The target is a collagen-like protein from Gracilibacillus.

Target sequence: MKKSQPYLSLPTISTPTMKHMKLPKNVEILTFVTTSDGEKREYDAEDHHLSESIELFDVEEVSYMLLFVNGMLQPSTHYTVAQGKLVFLTDDVPEKNVPIILQMVKVR

Starting antibody Fv, numbered sequentially along each chain: VH: QVQLQQSGSELVRPGASVKLSCKASGYSFRNSFMHWVKQRPGQGLEWIGTIITNPGHAYYDEKFKNKATLTVDTSSSTAFMQLSSLTSEDSAVYFCTRELSTPRSYIAFAYWGQGTLVTVSA VL: QAVVTQESALTTSPGETVTLTCRSSTGAVTNRNYANWVQEKPDHFFTGLIGDTSKRVPGVPARFSGSLIGHKAALTITGAQTEDESVYFCALRYKDVWVFGGGTKLTVL

Folding the sequences together gives this model.
Amino acid sequence: MKKSQPYLSLPTISTPTMKHMKLPKNVEILTFVTTSDGEKREYDAEDHHLSESIELFDVEEVSYMLLFVNGMLQPSTHYTVAQGKLVFLTDDVPEKNVPIILQMVKVR
Amino acid sequence: QVQLQQSGSELVRPGASVKLSCKASGYSFRNSFMHWVKQRPGQGLEWIGTIITNPGHAYYDEKFKNKATLTVDTSSSTAFMQLSSLTSEDSAVYFCTRELSTPRSYIAFAYWGQGTLVTVSA
Amino acid sequence: QAVVTQESALTTSPGETVTLTCRSSTGAVTNRNYANWVQEKPDHFFTGLIGDTSKRVPGVPARFSGSLIGHKAALTITGAQTEDESVYFCALRYKDVWVFGGGTKLTVL
Repeated sequence: MKKSQPYLSLPTISTPTMKHMKLPKNVEILTFVTTSDGEKREYDAEDHHLSESIELFDVEEVSYMLLFVNGMLQPSTHYTVAQGKLVFLTDDVPEKNVPIILQMVKVR
Repeated sequence: QVQLQQSGSELVRPGASVKLSCKASGYSFRNSFMHWVKQRPGQGLEWIGTIITNPGHAYYDEKFKNKATLTVDTSSSTAFMQLSSLTSEDSAVYFCTRELSTPRSYIAFAYWGQGTLVTVSA
Repeated sequence: QAVVTQESALTTSPGETVTLTCRSSTGAVTNRNYANWVQEKPDHFFTGLIGDTSKRVPGVPARFSGSLIGHKAALTITGAQTEDESVYFCALRYKDVWVFGGGTKLTVL
């Protein structure tokens, strides 16, 4: 039978609220934001333009990644994340001054 | 214990090609970075290039782009460097070196192989 | 092409503090150059000491420290020992390429 409707309360076997709810999934999202200089292929946490400290997820721990270059979603074959670094795998790199946004998503 | 075991010395003729190997152990080889470095006798070090072990993508110093080709075999945890069109200027000791990255540390040249001597002789 | 310059030779004594420097031809060395320090002992025996300017490779003695001093990368050996007699190379990253310095021969007498 298909899954019941979601709600925010989490009932358990020991409580009456667990029975037919749609449980929210645990989702952890990391957003890495930087700007291309037109030459770099490797980007690490120090390239993150926001003030908070950031640590890229291990690629084997994520459910999926999305990379946007100048607002355009990139094919997964054009980049990788390894050892805390975003790396472009294409022959060229993004043009100077374009925004680069990487989202790494863990779903549990 | 991280270990990088490189292949034995090579004596080759000008114009030939040679393929050097670097077998890694003691760490996860996939999703890591391996650098290759050249040392000519009595001279300093030159960075040749870097390979990302998965998916096996490499990039190079400009002067080695037409000289060196970096590859990996993840099933054997081995990195390779092929040197083509050998000349006497390619006579050197060649090293593989493994990058160490943790959330708080990024060290490009942390662990080194023992080096492979390549001698190009007419 | 960037040039990375090191002292050609330095002499120190056991127990003394010595500082090796690493200068960039392009300007001040910063944390974005990710300075590395590597030790070469006889017969091409290389070991990494420091990367990311100041981070020690696990197992490297605490007497080795890395920093930025006066627009240069610096390797400081606090309380030098006779076994520290070696050649020390620095490496700086420029975008996606690495450039090594010429090496400093450290003599401990």

All structures here, and all verdicts on whether a mutation helps, harms or preserves binding, are computed rather than measured.

Problem: In the starting design, our first parent, VL Arg93 (CDR-L3) forms salt bridges with target Glu42 and Asp44, close to the like-charged Lys85. Does VL R93K make the binder less effective?

Solution: No, it is predicted to be far more effective, and this variant becomes the parent. Lysine keeps the bridge to Glu42, gives up Asp44 and remains near Lys85. Its smaller charged group may fit this mixed-charge patch more easily, but the contacts do not explain so large a gain.

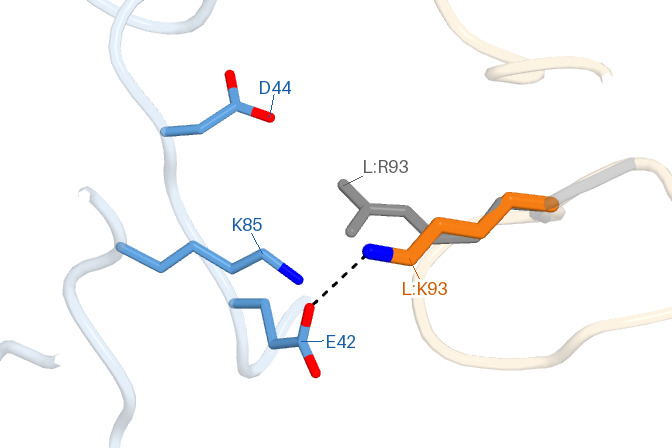
VL R93K with target Glu42, Asp44 and Lys85; close-ups show the old side chain in gray, the new one in orange and target residues in blue. Only one of the repeated predictions is pictured each time, with dashes for its possible hydrogen bonds; the text goes by what most predictions agree on, which may be fewer bonds.

Problem: VH Arg30 (CDR-H1) grazes target Glu60. VL Arg32 (CDR-L1) bridges to target Asp44 and Asp47 and rests against Glu46, near Lys40. How does VH R30A + VL R32Y change affinity?

Solution: It probably lowers it, so the parent stays. VH Ala30 makes no lasting contact, VL Tyr32 keeps only Glu46, and VH Tyr106 leaves target Asp44. Removing a positive charge from an acidic patch is the likely cost, though neither mutation is tested alone.

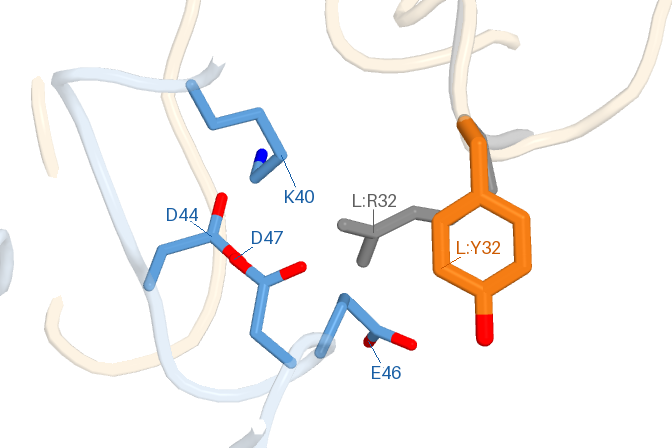
VL R32Y with target Lys40, Asp44, Glu46 and Asp47.

Problem: VH His57 (CDR-H2) lies against target Leu89, while VL Val57 (CDR-L2) has no stable contact. Is the binder improved by VH H57F + VL V57L?

Solution: The prediction says so, and both mutations are carried forward. VH Phe57 touches target Arg41 as well as Leu89, and VL Leu57 stays out of the interface. Elsewhere, VH Tyr106 trades target Asp44 for a hydrogen bond to Lys85, and VH Arg104 loses a salt bridge to Glu55. Reaching Arg41 while covering Leu89 may help, but the credit belongs to the pair.

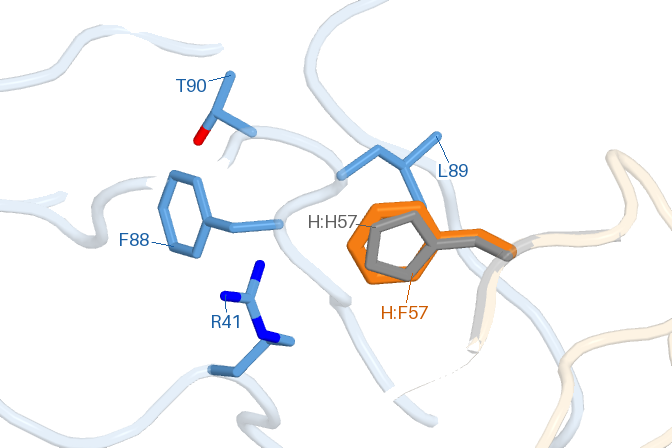
VH H57F with target Arg41, Phe88, Leu89 and Thr90.

Problem: VH Phe33 (CDR-H1) covers target Ala82, Gln83, Lys85 and Val87. VH Ser101 (CDR-H3) touches Gln83 and makes a backbone hydrogen bond with it. How does VH F33S + S101R fare against the parent?

Solution: It is predicted to fare far worse and is dropped. VH Ser33 only brushes Lys85. VH Arg101 retains Gln83 and bridges to target Asp44, but brings positive charge near Lys85, whose hydrogen bond with VH Tyr106 disappears. The new salt bridge probably cannot repay the loss of the ring's broad packing, though repulsion may also contribute.

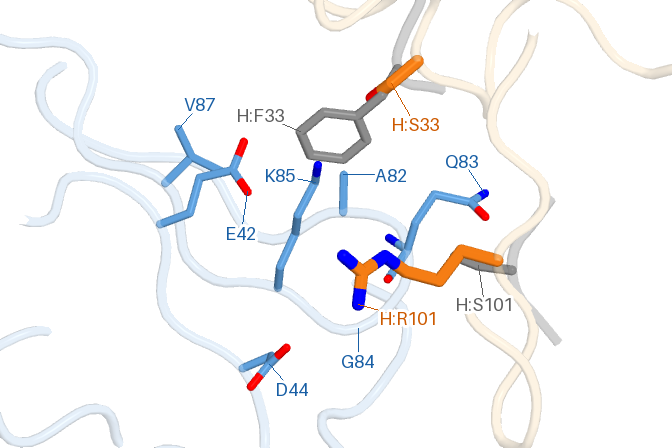
VH F33S + S101R with target Glu42, Asp44, Ala82, Gln83, Gly84, Lys85 and Val87.

Problem: In the parent, VH Arg30 pairs with target Glu60, VH Ser32 skims Gln83, and VH Glu99 (CDR-H3) pairs with Lys85. VL Lys95 (CDR-L3) bridges to target Asp37 and lies along Glu39 and Lys40. Does VH R30Y + S32Y + E99W + VL K95N make the binder less effective?

Solution: Yes, far less effective by prediction, so the parent is kept. No reliable bound structure emerges, leaving no new contacts to inspect. Stripping charged partners from across the interface while adding bulky rings is a plausible cause.

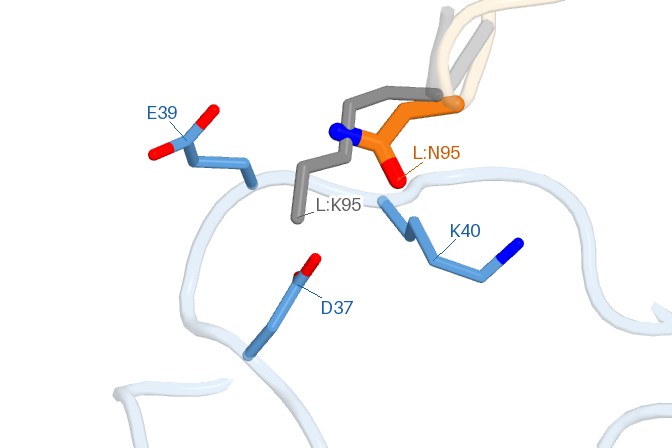
VL K95N, with the variant laid onto the parent's pose, beside target Asp37, Glu39 and Lys40.

Problem: VH Pro55 (CDR-H2) touches target Leu89. As before, VH Arg30 pairs with target Glu60, VH Ser101 meets Gln83, and VL Lys95 bridges to Asp37. How does VH R30Y + P55M + S101N + VL K95Y change affinity?

Solution: It probably lowers it greatly, and the variant is discarded. The tyrosines touch the same target residues as their predecessors but cannot form salt bridges. VH Met55 adds target Thr80, which VH Asn54 now hydrogen-bonds, and VH Asn101 keeps Gln83. VH Asn31 loses its hydrogen bond to target Glu60, and VL Arg32 leaves Glu46. Packing seems a poor substitute for charge pairing here, although no mutation is isolated.

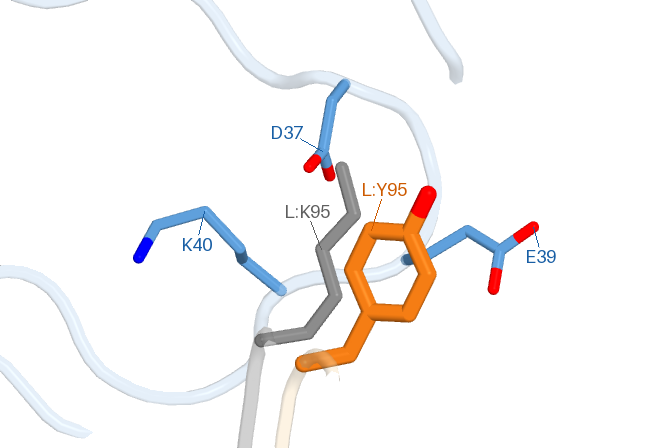
VL K95Y with target Asp37, Glu39 and Lys40.

Problem: VH Tyr106 (CDR-H3) hydrogen-bonds to target Lys85. Is the binder improved by VH Y106N?

Solution: Apparently not; predicted binding is about the same, and the parent stands. The shorter asparagine scarcely reaches Lys85, and VH Asn31 loses a backbone hydrogen bond to target Gln83. The tyrosine's bond seems dispensable, perhaps because VH Glu99 already partners Lys85.

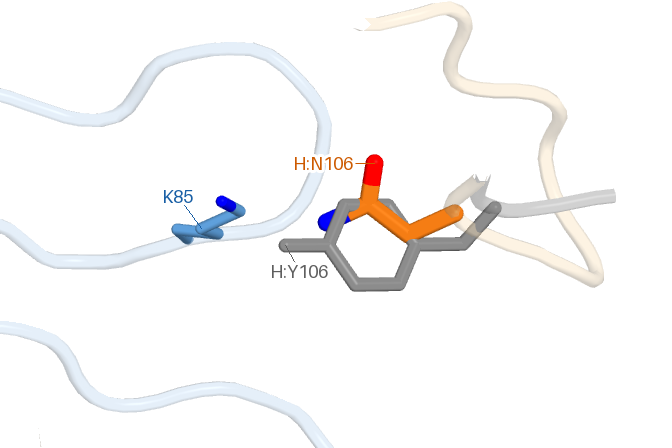
VH Y106N with target Lys85.

Problem: VH Ser105 (CDR-H3) has no persistent contact with the target. How does VH S105R compare with the parent?

Solution: It is predicted to fare about equally and is not kept. Arginine finds no steady partner either. Even on a target rich in acidic residues, extra positive charge presumably needs a carboxylate within reach to help.

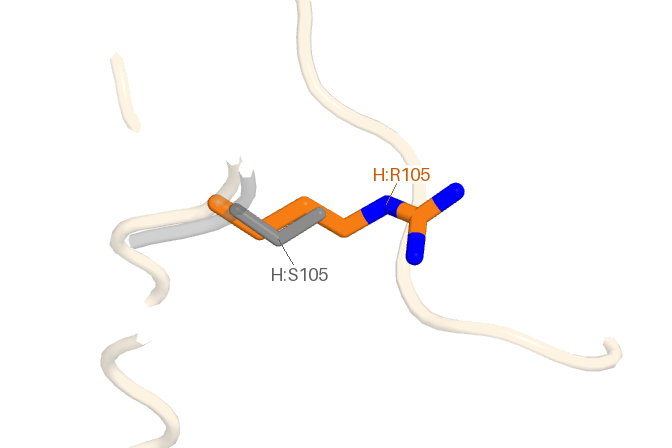
VH S105R, with no target residue close enough to be drawn.

Problem: VL Asp96 (CDR-L3) sits against the target loop at Lys40, Arg41 and Glu42. It hydrogen-bonds to the backbone of Arg41 and Glu42, despite sharing the latter's charge. Does VL D96Y make the binder less effective?

Solution: Yes, it is predicted to be much less effective, and aspartate stays. Tyrosine touches Arg41 and Glu42 but loses Lys40 and the hydrogen bonds. A compact carboxylate can accept bonds from backbone NH groups, which probably outweighs the nearby repulsion.

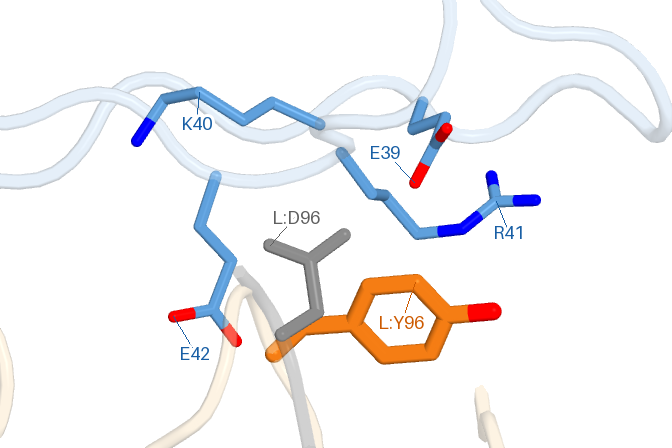
VL D96Y with target Glu39, Lys40, Arg41 and Glu42.

Problem: In CDR-H2, VH Ile52 touches target Val87 and VH Pro55 touches Leu89. In CDR-H3, VH Leu100 has no stable contact and VH Tyr106 bonds to target Lys85. How does VH I52V + P55A + L100G + Y106N change affinity?

Solution: It probably raises it, and this variant becomes the parent. VH Val52 shifts to target Thr80, VH Ala55 touches Thr80 and Leu89, and VH Asn54 hydrogen-bonds to Thr80. VH Gly100 and Phe33 gain backbone hydrogen bonds with target Gln83, while VH Asn31 loses its own and VH Ser101 no longer presses against it. VH Asn106 makes no steady contact. Smaller side chains may let the loops settle against the target. Y106N alone was neutral, which points to the other mutations without singling one out.

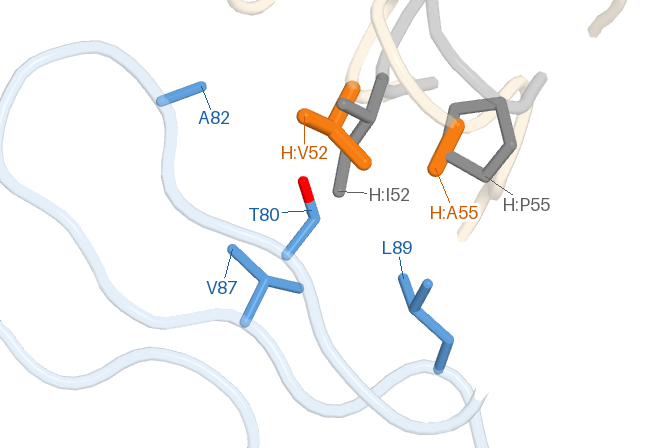
VH I52V + P55A with target Thr80, Ala82, Val87 and Leu89.

Problem: VH Ser32 skims target Ala82 and Gln83, and VH Gly100 makes a backbone bond with Gln83. VL Lys93 pairs with target Glu42, and VL Asp96 holds the backbone of Arg41 and Glu42. Is the binder improved by VH S32A + G100L + VL K93R + D96G?

Solution: It appears not; predicted binding worsens sharply, and the parent is retained. The variant has no trustworthy modelled position on the target. It undoes mutations from earlier gains and removes the aspartate's carboxylate, and any of these could contribute.

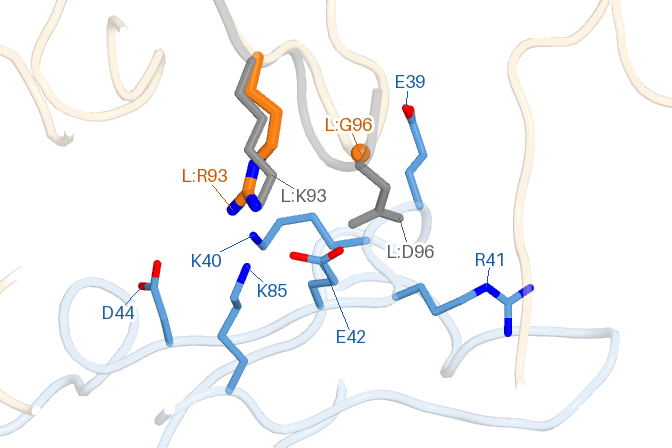
VL K93R + D96G, with the variant laid onto the parent's pose, beside target Glu39, Lys40, Arg41, Glu42, Asp44 and Lys85.

Problem: VH Phe57 rests against target Arg41 and Leu89. How does VH F57K fare against the parent?

Solution: About equally, according to the prediction, so phenylalanine remains. Lysine keeps those contacts and hydrogen-bonds to the backbone of Leu89, but places its charge near Arg41. These effects may cancel. The position seems not to need a ring, since lysine's long hydrocarbon stem can also pack here.

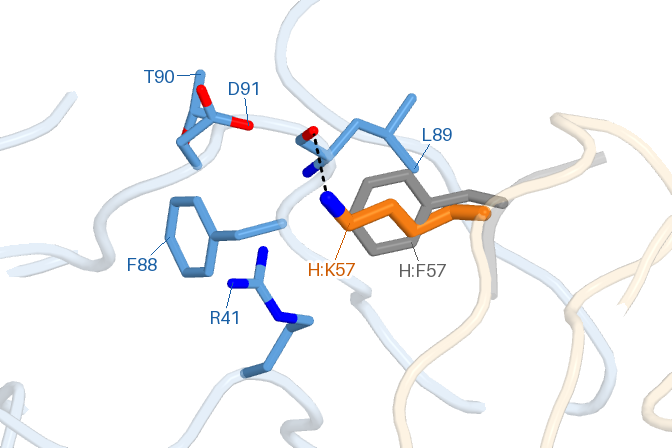
VH F57K with target Arg41, Phe88, Leu89, Thr90 and Asp91.

Problem: In CDR-H3, VH Arg98 has no lasting contact, VH Pro103 touches target Glu55, and VH Ser105 grazes Gln83 and Lys85. VL Lys93 bridges to target Glu42. Does VH R98Y + P103Y + S105Y + VL K93Y make the binder less effective?

Solution: Yes, far less effective in the prediction, and the variant is set aside. VH Tyr103 hydrogen-bonds to Glu55, but VH Tyr98 only brushes Gln83, VH Tyr105 has no steady partner, and VL Tyr93 scarcely meets Glu42. The backbone bond with Gln83 passes from VH Gly100 to Glu99, and VL Lys95 gains a bridge to target Glu39. Losing the Glu42 salt bridge and reshaping CDR-H3 may outweigh these gains.

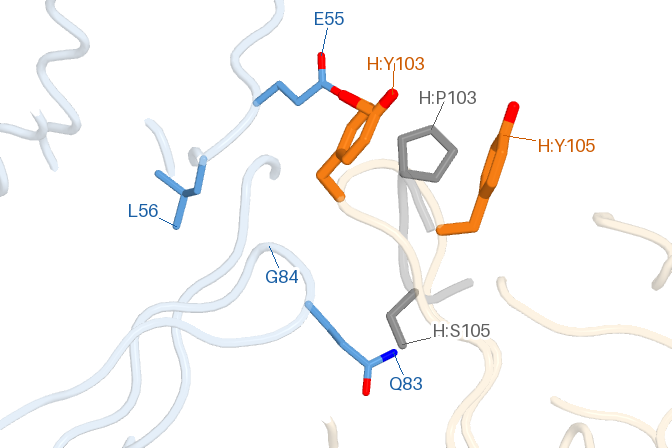
VH P103Y + S105Y, with the parent laid onto the new pose, beside target Glu55, Leu56, Gln83 and Gly84.

Problem: VL Asp96 still lies against target Lys40 and Arg41 and bonds to the backbone of Arg41 and Glu42. How does VL D96S change affinity?

Solution: It probably lowers it, so the parent is unchanged. Serine keeps only the hydrogen bond to the Arg41 backbone. Since a small residue and a bulky one both do worse here, the carboxylate's grip on the loop seems to be what matters.

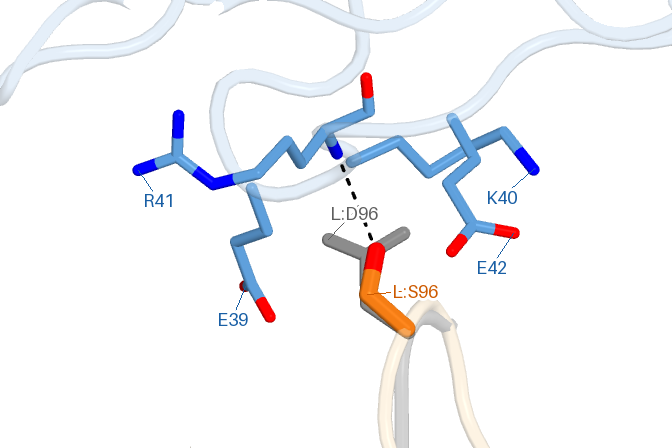
VL D96S with target Glu39, Lys40, Arg41 and Glu42.

Problem: VH Ala55 touches target Thr80 and Leu89, and VH Ser105 grazes Gln83 and Lys85. VL Arg32 pairs with target Asp47 and rests on Glu46, while VL Lys93 pairs with Glu42. Is the binder improved by VH A55N + S105G + VL R32G + K93E?

Solution: It appears not; predicted binding is far worse, and the variant is rejected. No dependable complex is modelled. Glycine cannot pair with Asp47, and glutamate would be expected to repel Glu42, so disrupted charge matching is a likely cause, though the mutations cannot be separated.

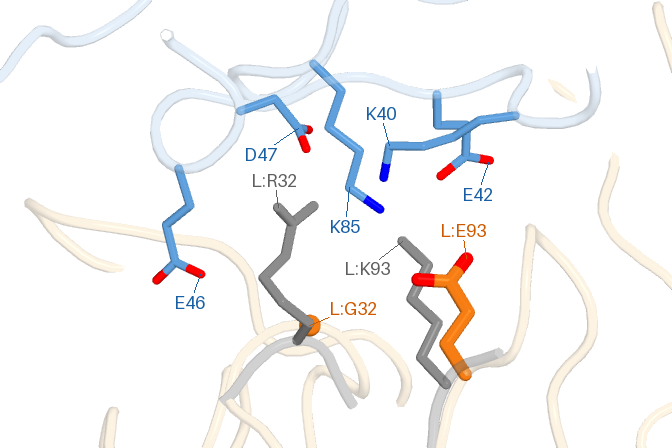
VL R32G + K93E with target Lys40, Glu42, Glu46, Asp47 and Lys85.

The best design overall carries VH I52V + P55A + H57F + L100G + Y106N and VL V57L + R93K. Its interface is modelled with confidence, and it is predicted to bind far better than the start.

Final design: VH: QVQLQQSGSELVRPGASVKLSCKASGYSFRNSFMHWVKQRPGQGLEWIGTIVTNAGFAYYDEKFKNKATLTVDTSSSTAFMQLSSLTSEDSAVYFCTREGSTPRSNIAFAYWGQGTLVTVSA VL: QAVVTQESALTTSPGETVTLTCRSSTGAVTNRNYANWVQEKPDHFFTGLIGDTSKRLPGVPARFSGSLIGHKAALTITGAQTEDESVYFCALKYKDVWVFGGGTKLTVL

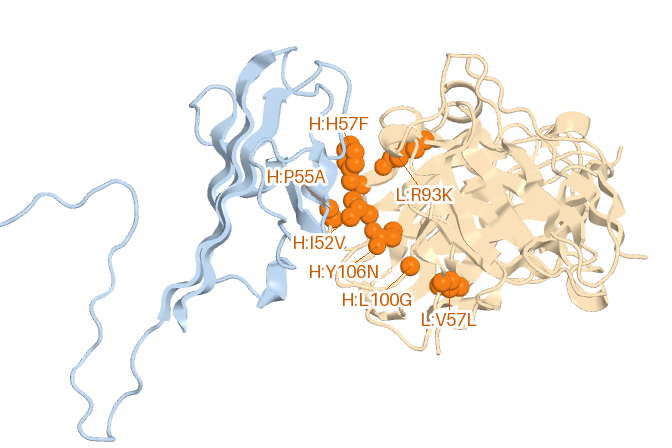
The final complex, with the target in pale blue, the binder in pale orange and side chains that differ from the start as orange spheres.

The predictions favor a light chain that matches the target's charged surface. The best-supported choices are lysine rather than arginine at VL 93, facing target Glu42, and aspartate at VL 96, holding the backbone of Arg41 and Glu42. Variants with several mutations also suggest keeping VL Arg32 for target Asp47 and VL Lys95 for Asp37.

On the heavy chain, they favor the ring of VH Phe33 over target Ala82, Gln83, Lys85 and Val87, with VH Glu99 opposite Lys85. Small residues at VH 52, 55 and 100 do well as a group, accompanied by hydrogen bonds to target Thr80 and Gln83. VH 57 accepts phenylalanine or lysine against target Arg41 and Leu89, and VH 105 and 106 tolerate the single mutations tried.

The predictions argue against trading salt bridges for aromatic bulk, shrinking VH Phe33, replacing VL Asp96 or reversing the charge at VL 93. Adding charge where no partner is within reach is predicted to gain nothing.